Shaping a nanobody against a rotifer U-box domain

Our target comes from a U-box domain-containing protein of the bdelloid rotifers. U-box domains are small folds best known from ubiquitin ligases.

The target sequence is: MLAAFSGENLPTSITTRIPDALLCPITSDLFEDPVLAEDGHTYERQAIVQWIRQNGTSPITREPLHEKNLRTNYTIRKLVEELHLNNSLVS

The binder is a nanobody, and it starts as: QVQLQESGGGLVQPGGSLRLSCAASGSIARYNILGWYRQPPGKQREWVATIIGRSTTEYADSVKGRFAISRDNAKNTVYLQMNDLKPEDTAVYYCNAERGFTESWGQGTQVTVSS

A model of the two together, with the target as the first chain:
Amino acid sequence: MLAAFSGENLPTSITTRIPDALLCPITSDLFEDPVLAEDGHTYERQAIVQWIRQNGTSPITREPLHEKNLRTNYTIRKLVEELHLNNSLVS
Amino acid sequence: QVQLQESGGGLVQPGGSLRLSCAASGSIARYNILGWYRQPPGKQREWVATIIGRSTTEYADSVKGRFAISRDNAKNTVYLQMNDLKPEDTAVYYCNAERGFTESWGQGTQVTVSS
């Protein structure tokens, strides 16, 4: 997946580190339902929906954000699924 | 909630540089979104820069290429390096830390760019 992981006999601690791109900026947790917002960032759906209802703007840039314009980030969802599958197969 | 205190502001000539510091009363390692904002005289507060996680940064167009945000979790400090300062950069600068659905703001530090 990443250049550092060639499929050889890597230490488990290296292969279990979660890339920052797979973590929600608001919760710092691994994505479950990643959505792309108008600011170009991906968030956990429930977190960004709650943030928008409270603030109306991006937590990063403060530009206006709208719930209706959130779209599932299928690429990130698939990457998280592949991470879970790879960790299960390795362990 | 962490408490934030900005420092490093002052009077500087156009073209000059300043480095702002934002010292936190507790660990900032748990804060994924850290930012700088400014309020120019007579205007609303506006966003300047944000660091997300370890190294992802975003900048307002007006400061891109001149300002750099960074964090040092060991020192519990967020920095804003400001280069090639212009009179329109004159403002009170505030730092902000966000975790989950809460945020903390500092008290601000004045930056004045004037001949």

Numbering is sequential along each chain and follows no antibody scheme. All the structures and outcomes here are computed, so real molecules may bind differently from what the predictions suggest.

The site is built around two loops of the target, one running from L23 to S28 and the other from P59 to R62. Helices contribute D20, A47, Q50, W51 and Q54, and a strand contributes H41. The starting nanobody meets this surface with all three of its CDR loops and with its framework residues Y37 and W47.

We try variants one after another, making each from the best design so far and comparing it with that design, which we call the reference. Mutations are always in the binder.

Variant 1. We begin with I52T in CDR2, and computed binding goes down sharply. In the reference, this isoleucine rests against the target's P25 and I60, spanning the two loops. With threonine, the model finds no convincing way to dock the nanobody. Threonine is also branched, but it is smaller and carries a hydroxyl, so the likely cost is a loss of hydrophobic coverage over two nonpolar side chains.

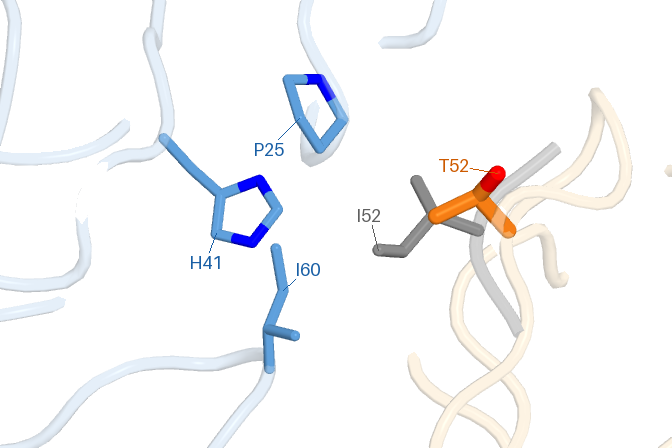
I52T near the target's P25, H41 and I60, with the variant laid onto the reference pose, the old side chain in gray, the new one in orange and target residues in blue. Dashes in these pictures mark polar contacts in a single prediction; the text follows the consensus of the predictions, so the two can differ.

Variant 2. With S55L, also in CDR2, computed binding holds about level. The serine makes no lasting contact with the target, and the leucine only brushes the target's D20. A hydrophobic side chain helps when it has something to bury itself against, and this one seems to find very little. We keep the starting design as the reference.

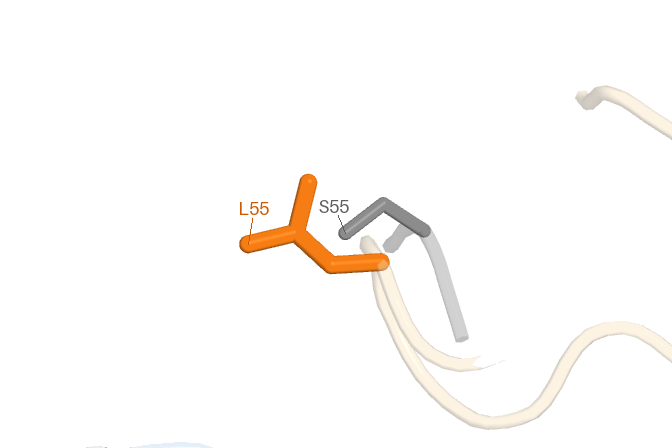
S55L, with no target residue near enough to be drawn.

Variant 3. E58S, further along CDR2, sends computed binding far down. The glutamate hydrogen bonds to the target's H41 and lies against both that histidine and the target's I60. After the mutation, no reliable pose emerges. Serine can form hydrogen bonds too, but it is probably too short to reach the histidine or cover the neighboring surface.

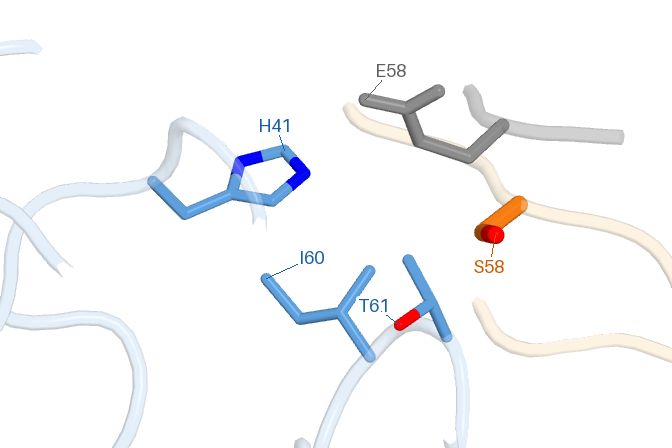
E58S beside the target's H41, I60 and T61.

Variant 4. Now we combine I33F in CDR1, E58R in CDR2 and N96Y in CDR3, and computed binding drops steeply. In the reference, the binder's I33 sits on the target's P25, its E58 engages the target's H41, and its N96 just grazes the target's R62. The variant cannot be placed with confidence. We have introduced two bulky rings and reversed a charge, and we cannot tell which does the damage.

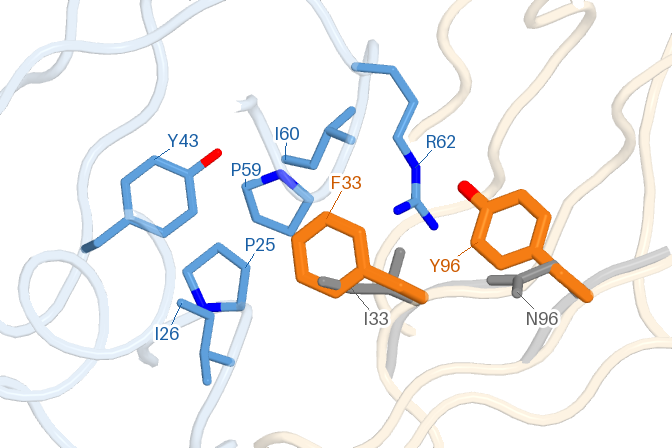
I33F and N96Y laid onto the reference pose, among the target's P25, I26, Y43, P59, I60 and R62.

Variant 5. N32S in CDR1 comes with G100H and E103H in CDR3, and the result is a large fall in computed binding. The binder's N32 hydrogen bonds to the backbone of the target's P25, its G100 pairs backbone to backbone with the target's I26, and its E103 forms a salt bridge with the target's R62. The variant has no dependable pose. A shorter reach, a side chain where glycine had none, and a lost negative charge are all plausible causes.

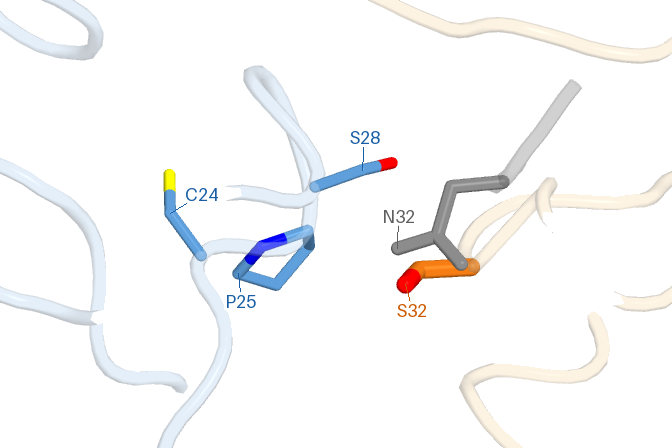
N32S next to the target's C24, P25 and S28.

Variant 6. For I33V, I52R and G100M, one in each CDR, computed binding goes down a long way. The two isoleucines normally cover the target's P25, with the binder's I52 also reaching the target's I60, while the glycine bonds to the backbone of the target's I26. Again the model cannot settle on a complex. Arginine on a nonpolar patch is a natural suspect, given variant 1, but the smaller valine or the bulk of methionine could also contribute.

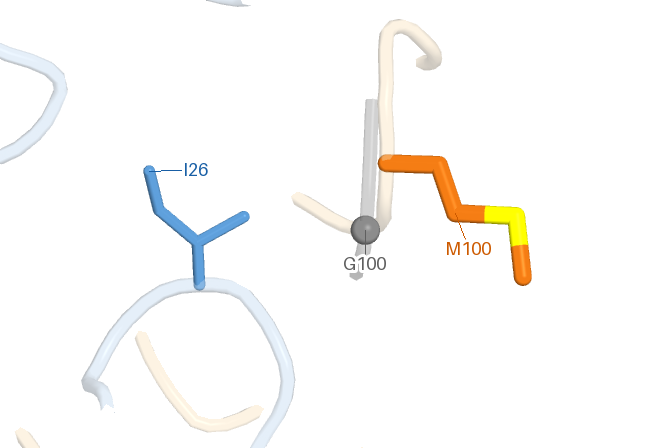
G100M laid onto the reference pose, beside the target's I26.

Variant 7. Next are G53N and S55L in CDR2 with E98L in CDR3, and computed binding goes up. The glycine had no steady partner, whereas the asparagine lies against the target's D20. The leucine at 55 makes no lasting contact. At 98, the glutamate touched the target's W51 and P59 and formed a salt bridge with its R62; leucine keeps only the tryptophan, a good partner for a hydrophobic side chain. Elsewhere, the binder's N32 gains a hydrogen bond to the target's S28, and its E103 now touches the target's W51 while still pairing with that arginine. Since S55L alone changed little, the gain probably involves 53, 98 or both. All three mutations go forward in the new reference.

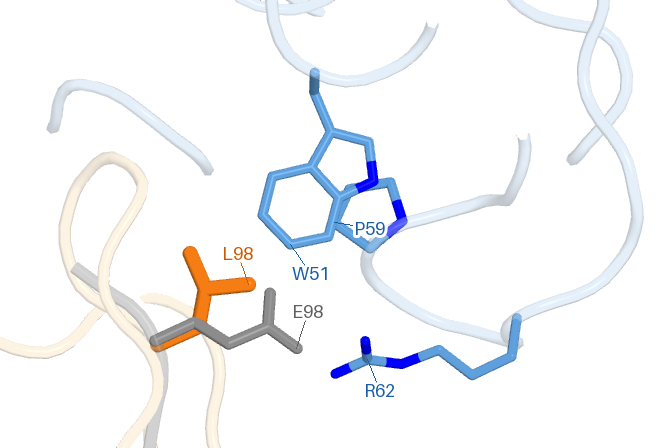
E98L with the target's W51, P59 and R62.

Variant 8. L98F, a single mutation in CDR3, brings computed binding down. Leucine contacts the target's W51, and phenylalanine contacts both that tryptophan and the target's R62. But the binder's E103 loses its own contact with the tryptophan. The rigid ring may be crowding a space that leucine fills comfortably, so touching more of the target need not mean fitting it better.

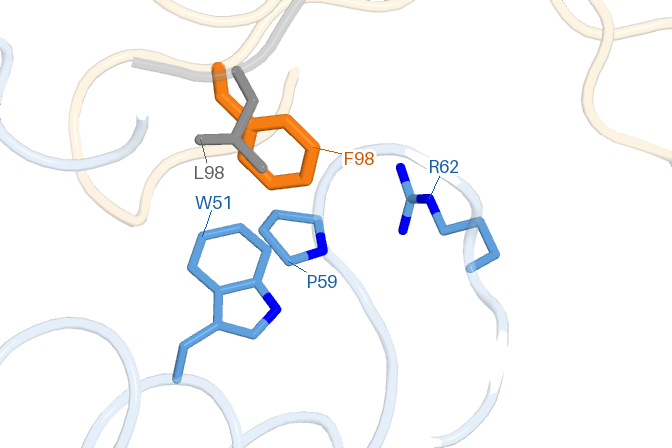
L98F with the target's W51, P59 and R62.

Variant 9. We put N32F and I33F into CDR1 and F101G into CDR3, and computed binding goes down heavily. The ring at 32 reaches the target's L23 but gives up the hydrogen bond to its S28. The ring at 33 adds the target's I26 and Y43 to the P25, P59 and I60 that isoleucine covers in this reference. Meanwhile, glycine at 101 scarcely meets the surface where phenylalanine lay across the target's I26, A47, Q50 and W51. Contacts around the target's I60 also rearrange. Emptying the patch under 101 looks costly, though the new rings may share the blame.

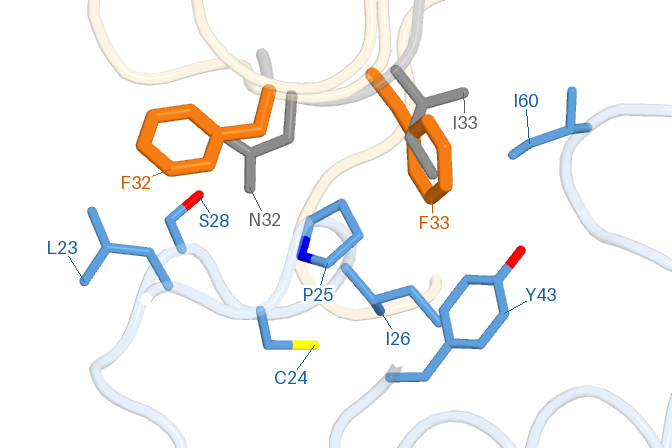
I33F and N32F among the target's L23, C24, P25, I26, S28, Y43 and I60.

Variant 10. With T50W in CDR2, computed binding plunges. The threonine sits against the target's I60 and hydrogen bonds to its backbone. With tryptophan, the model offers no trustworthy pose. The simplest reading is that the largest side chain cannot fit where the target's loop comes so close to the nanobody.

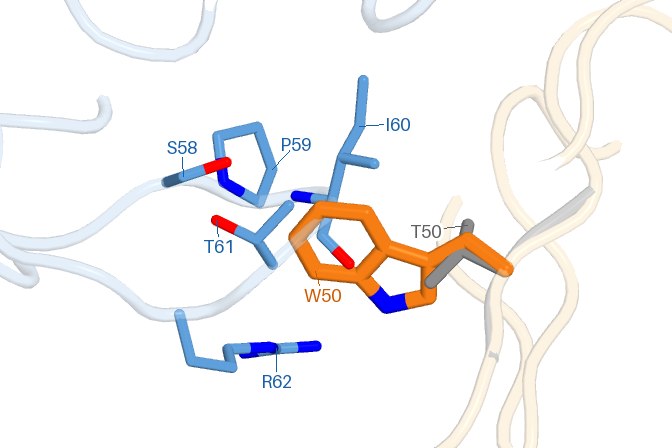
T50W laid onto the reference pose, facing the target's loop from S58 to R62.

Variant 11. I33T, L55I and R99Y, one per CDR, leave computed binding essentially unchanged. Threonine at 33 trades nonpolar contact with the target's P25, P59 and I60 for a hydrogen bond to the backbone of that P25. The backbone at 55 now bonds to the target's D20, and tyrosine at 99 only skims the target's I26, as arginine did. Around them, the binder's N53 and Y37 gain hydrogen bonds while its W47, T50 and E58 lose theirs. Gains and losses may simply cancel, and the reference stays.

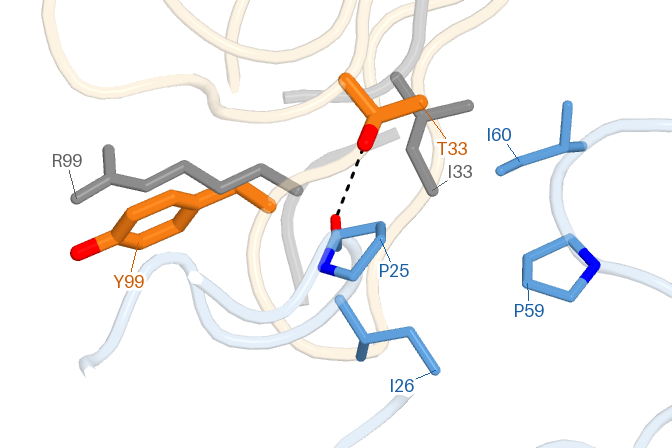
I33T and R99Y near the target's P25, I26, P59 and I60.

Variant 12. N32F in CDR1 joins L98Y and E103Y in CDR3, and we see computed binding go down substantially. Phenylalanine at 32 again reaches the target's L23 and loses the hydrogen bond to its S28. Tyrosine at 98 touches the target's I26 as well as its W51. Tyrosine at 103 replaces the salt bridge to the target's R62 with a hydrogen bond. The binder's G100 also loses its backbone pairing with the target's I26, which suggests that the added bulk displaces CDR3, although we cannot single out one ring.

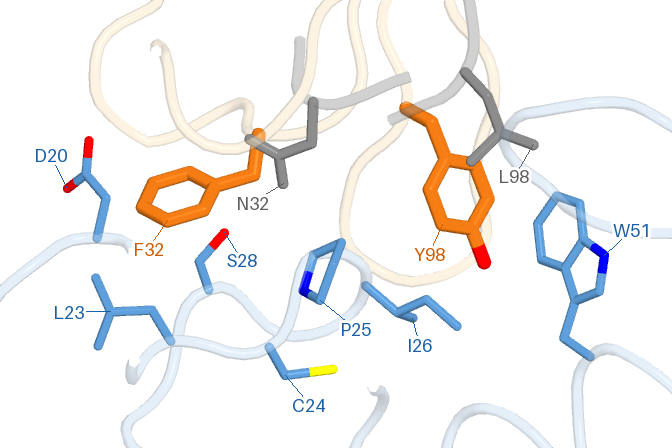
N32F and L98Y with the target's D20, L23, P25, I26, S28 and W51.

Variant 13. Here we make T50Y and L55K in CDR2 and F101L in CDR3; computed binding falls far below the reference. Beforehand, the binder's T50 lies against the target's I60, its L55 has no steady partner, and its F101 covers the patch around the target's I26 and W51. Afterward, no credible docking remains. Tyrosine at 50 may clash as we suspect tryptophan does, but the other mutations could matter too.

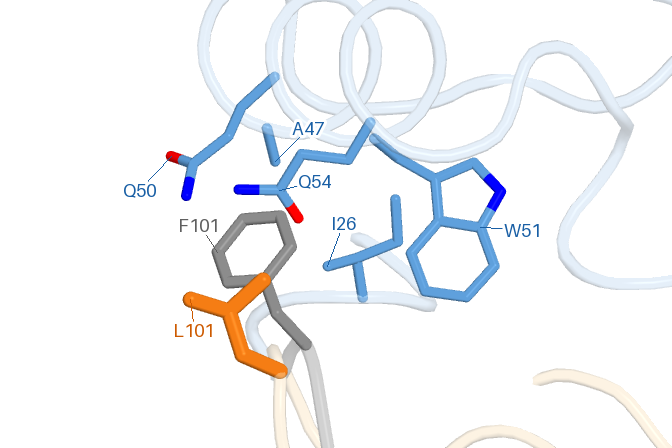
F101L laid onto the reference pose, near the target's I26, A47, Q50, W51 and Q54.

Variant 14. I33G, N53T and F101L, spread over the three CDRs, take computed binding down by a wide margin. Glycine at 33 keeps only a faint touch on the target's P25. Threonine at 53 stays against the target's D20 and adds a hydrogen bond to it. Leucine at 101 holds the target's Q50 and W51 but no longer covers its I26 and A47. The binder's T50 and E58 also lose hydrogen bonds. Shrinking two hydrophobic side chains probably leaves gaps that the new bonds cannot make up for.

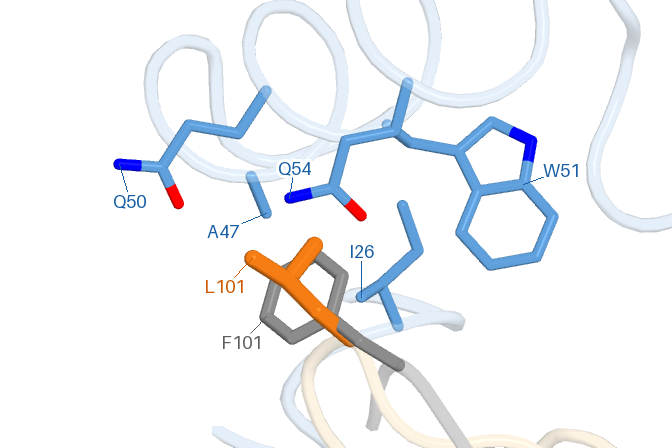
F101L against the target's I26, A47, Q50, W51 and Q54.

Variant 15. With I33L alone in CDR1, computed binding rises. Leucine covers the target's P25, P59 and I60, just as isoleucine does, so its own contacts do not explain the gain. The changes are nearby: the binder's N32 bonds to the backbone of the target's I26, and its Y37 to the backbone of the target's I60. The binder's W47 now rests against that I60, while it and the binder's T50 and E58 give up hydrogen bonds. Perhaps leucine's different branching lets the surfaces settle together better. This variant becomes the reference.

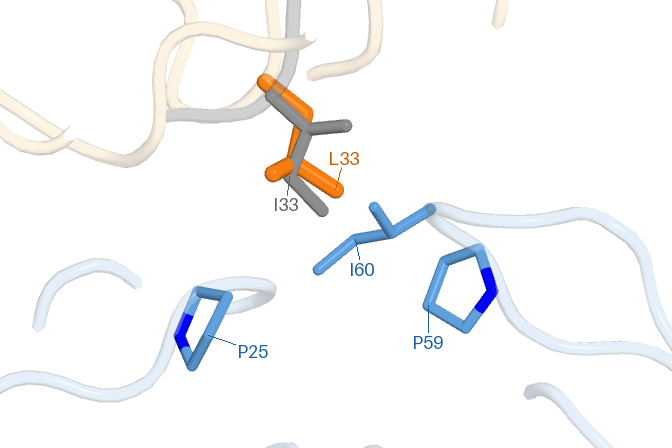
I33L against the target's P25, P59 and I60.

Variant 16. N53Y in CDR2 lowers computed binding. In the current reference, the asparagine lies against the target's D20 and hydrogen bonds to its S28 and to the backbone of its L23. Tyrosine touches the target's D20, A21 and P25 but makes neither bond. The binder's N32 and L55 lose hydrogen bonds too, and its L33 loses contact with the target's P59. This spot seems to suit a compact polar group better than a large ring.

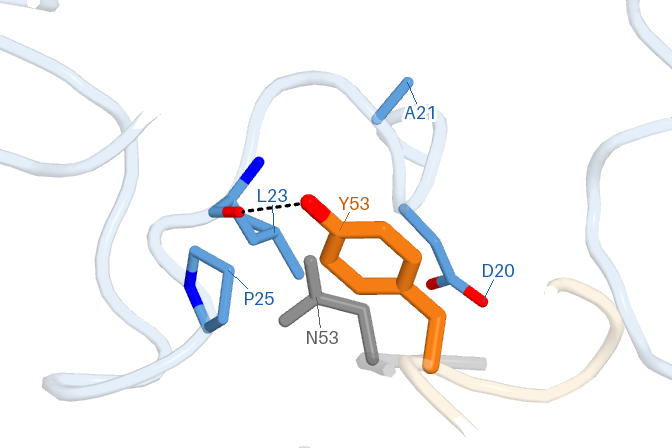
N53Y near the target's D20, A21, L23 and P25, with the reference binder laid onto the new pose.

Variant 17. When we combine N32S, N53G and L98M, one in each CDR, computed binding goes down. Serine at 32 bonds to the target's S28 in place of the backbone of its I26. Glycine at 53 drops the asparagine's hydrogen bonds and hardly reaches the target's D20, which also loses its bonds to the binder's L55 and T56. Methionine at 98 keeps the target's W51 and adds its P59. The unraveling around CDR2 is a likely cause, though the mutations are not separated.

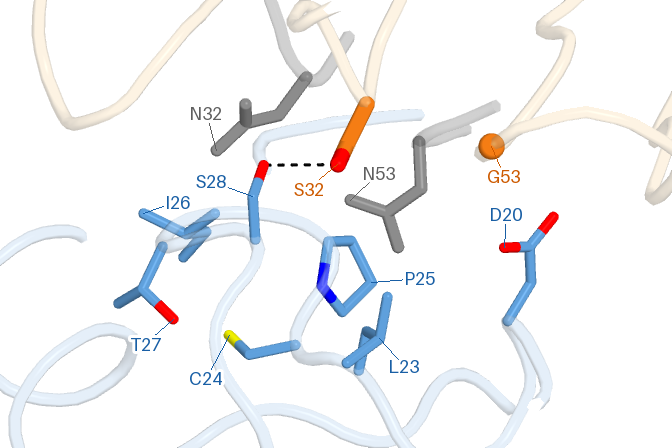
N32S and N53G along the target's D20 and its loop from L23 to S28.

The best design overall is variant 15, which carries I33L, G53N, S55L and E98L. Its computed binding is far above that of the start, and its interface is predicted with confidence.

Its sequence is: QVQLQESGGGLVQPGGSLRLSCAASGSIARYNLLGWYRQPPGKQREWVATIINRLTTEYADSVKGRFAISRDNAKNTVYLQMNDLKPEDTAVYYCNALRGFTESWGQGTQVTVSS

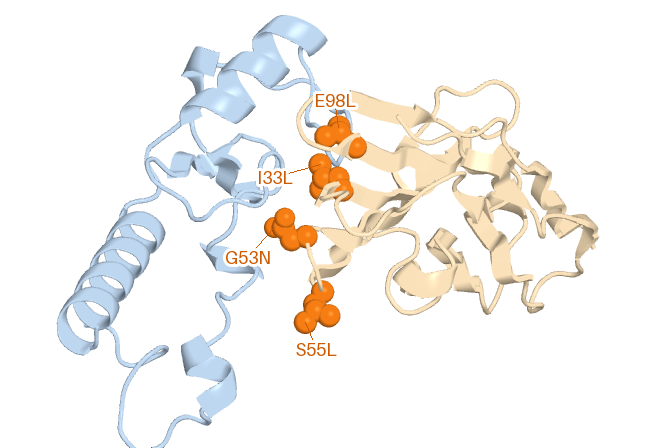
The whole final complex, with the target in pale blue, the binder in pale orange and the side chains that differ from the start as orange spheres.

So what does this target want from a binder? The predictions favor aliphatic side chains over the target's P25, P59 and I60: leucine at binder position 33 and isoleucine at 52. Beside the target's I60, they favor a small threonine at 50, with the framework's Y37 and W47 close by. At 58, glutamate's reach toward the target's H41 seems to matter, even though its hydrogen bond is absent from the best design.

In CDR3, the favored arrangement is leucine at 98 against the target's W51, glycine at 100 pairing with the backbone of its I26, phenylalanine at 101 across the neighboring patch, and glutamate at 103 facing its R62. The case for the last three rests on combined mutations, so it is less certain.

Along the target's D20 and its L23 to S28 loop, the predictions favor compact hydrogen bonding groups, with asparagine at binder positions 32 and 53, while the side chain at 55 appears to matter little. They argue against large rings at 50, 53 and 98, against shortening 52 or 58, and against giving up a well-fitted side chain merely to touch more of the target.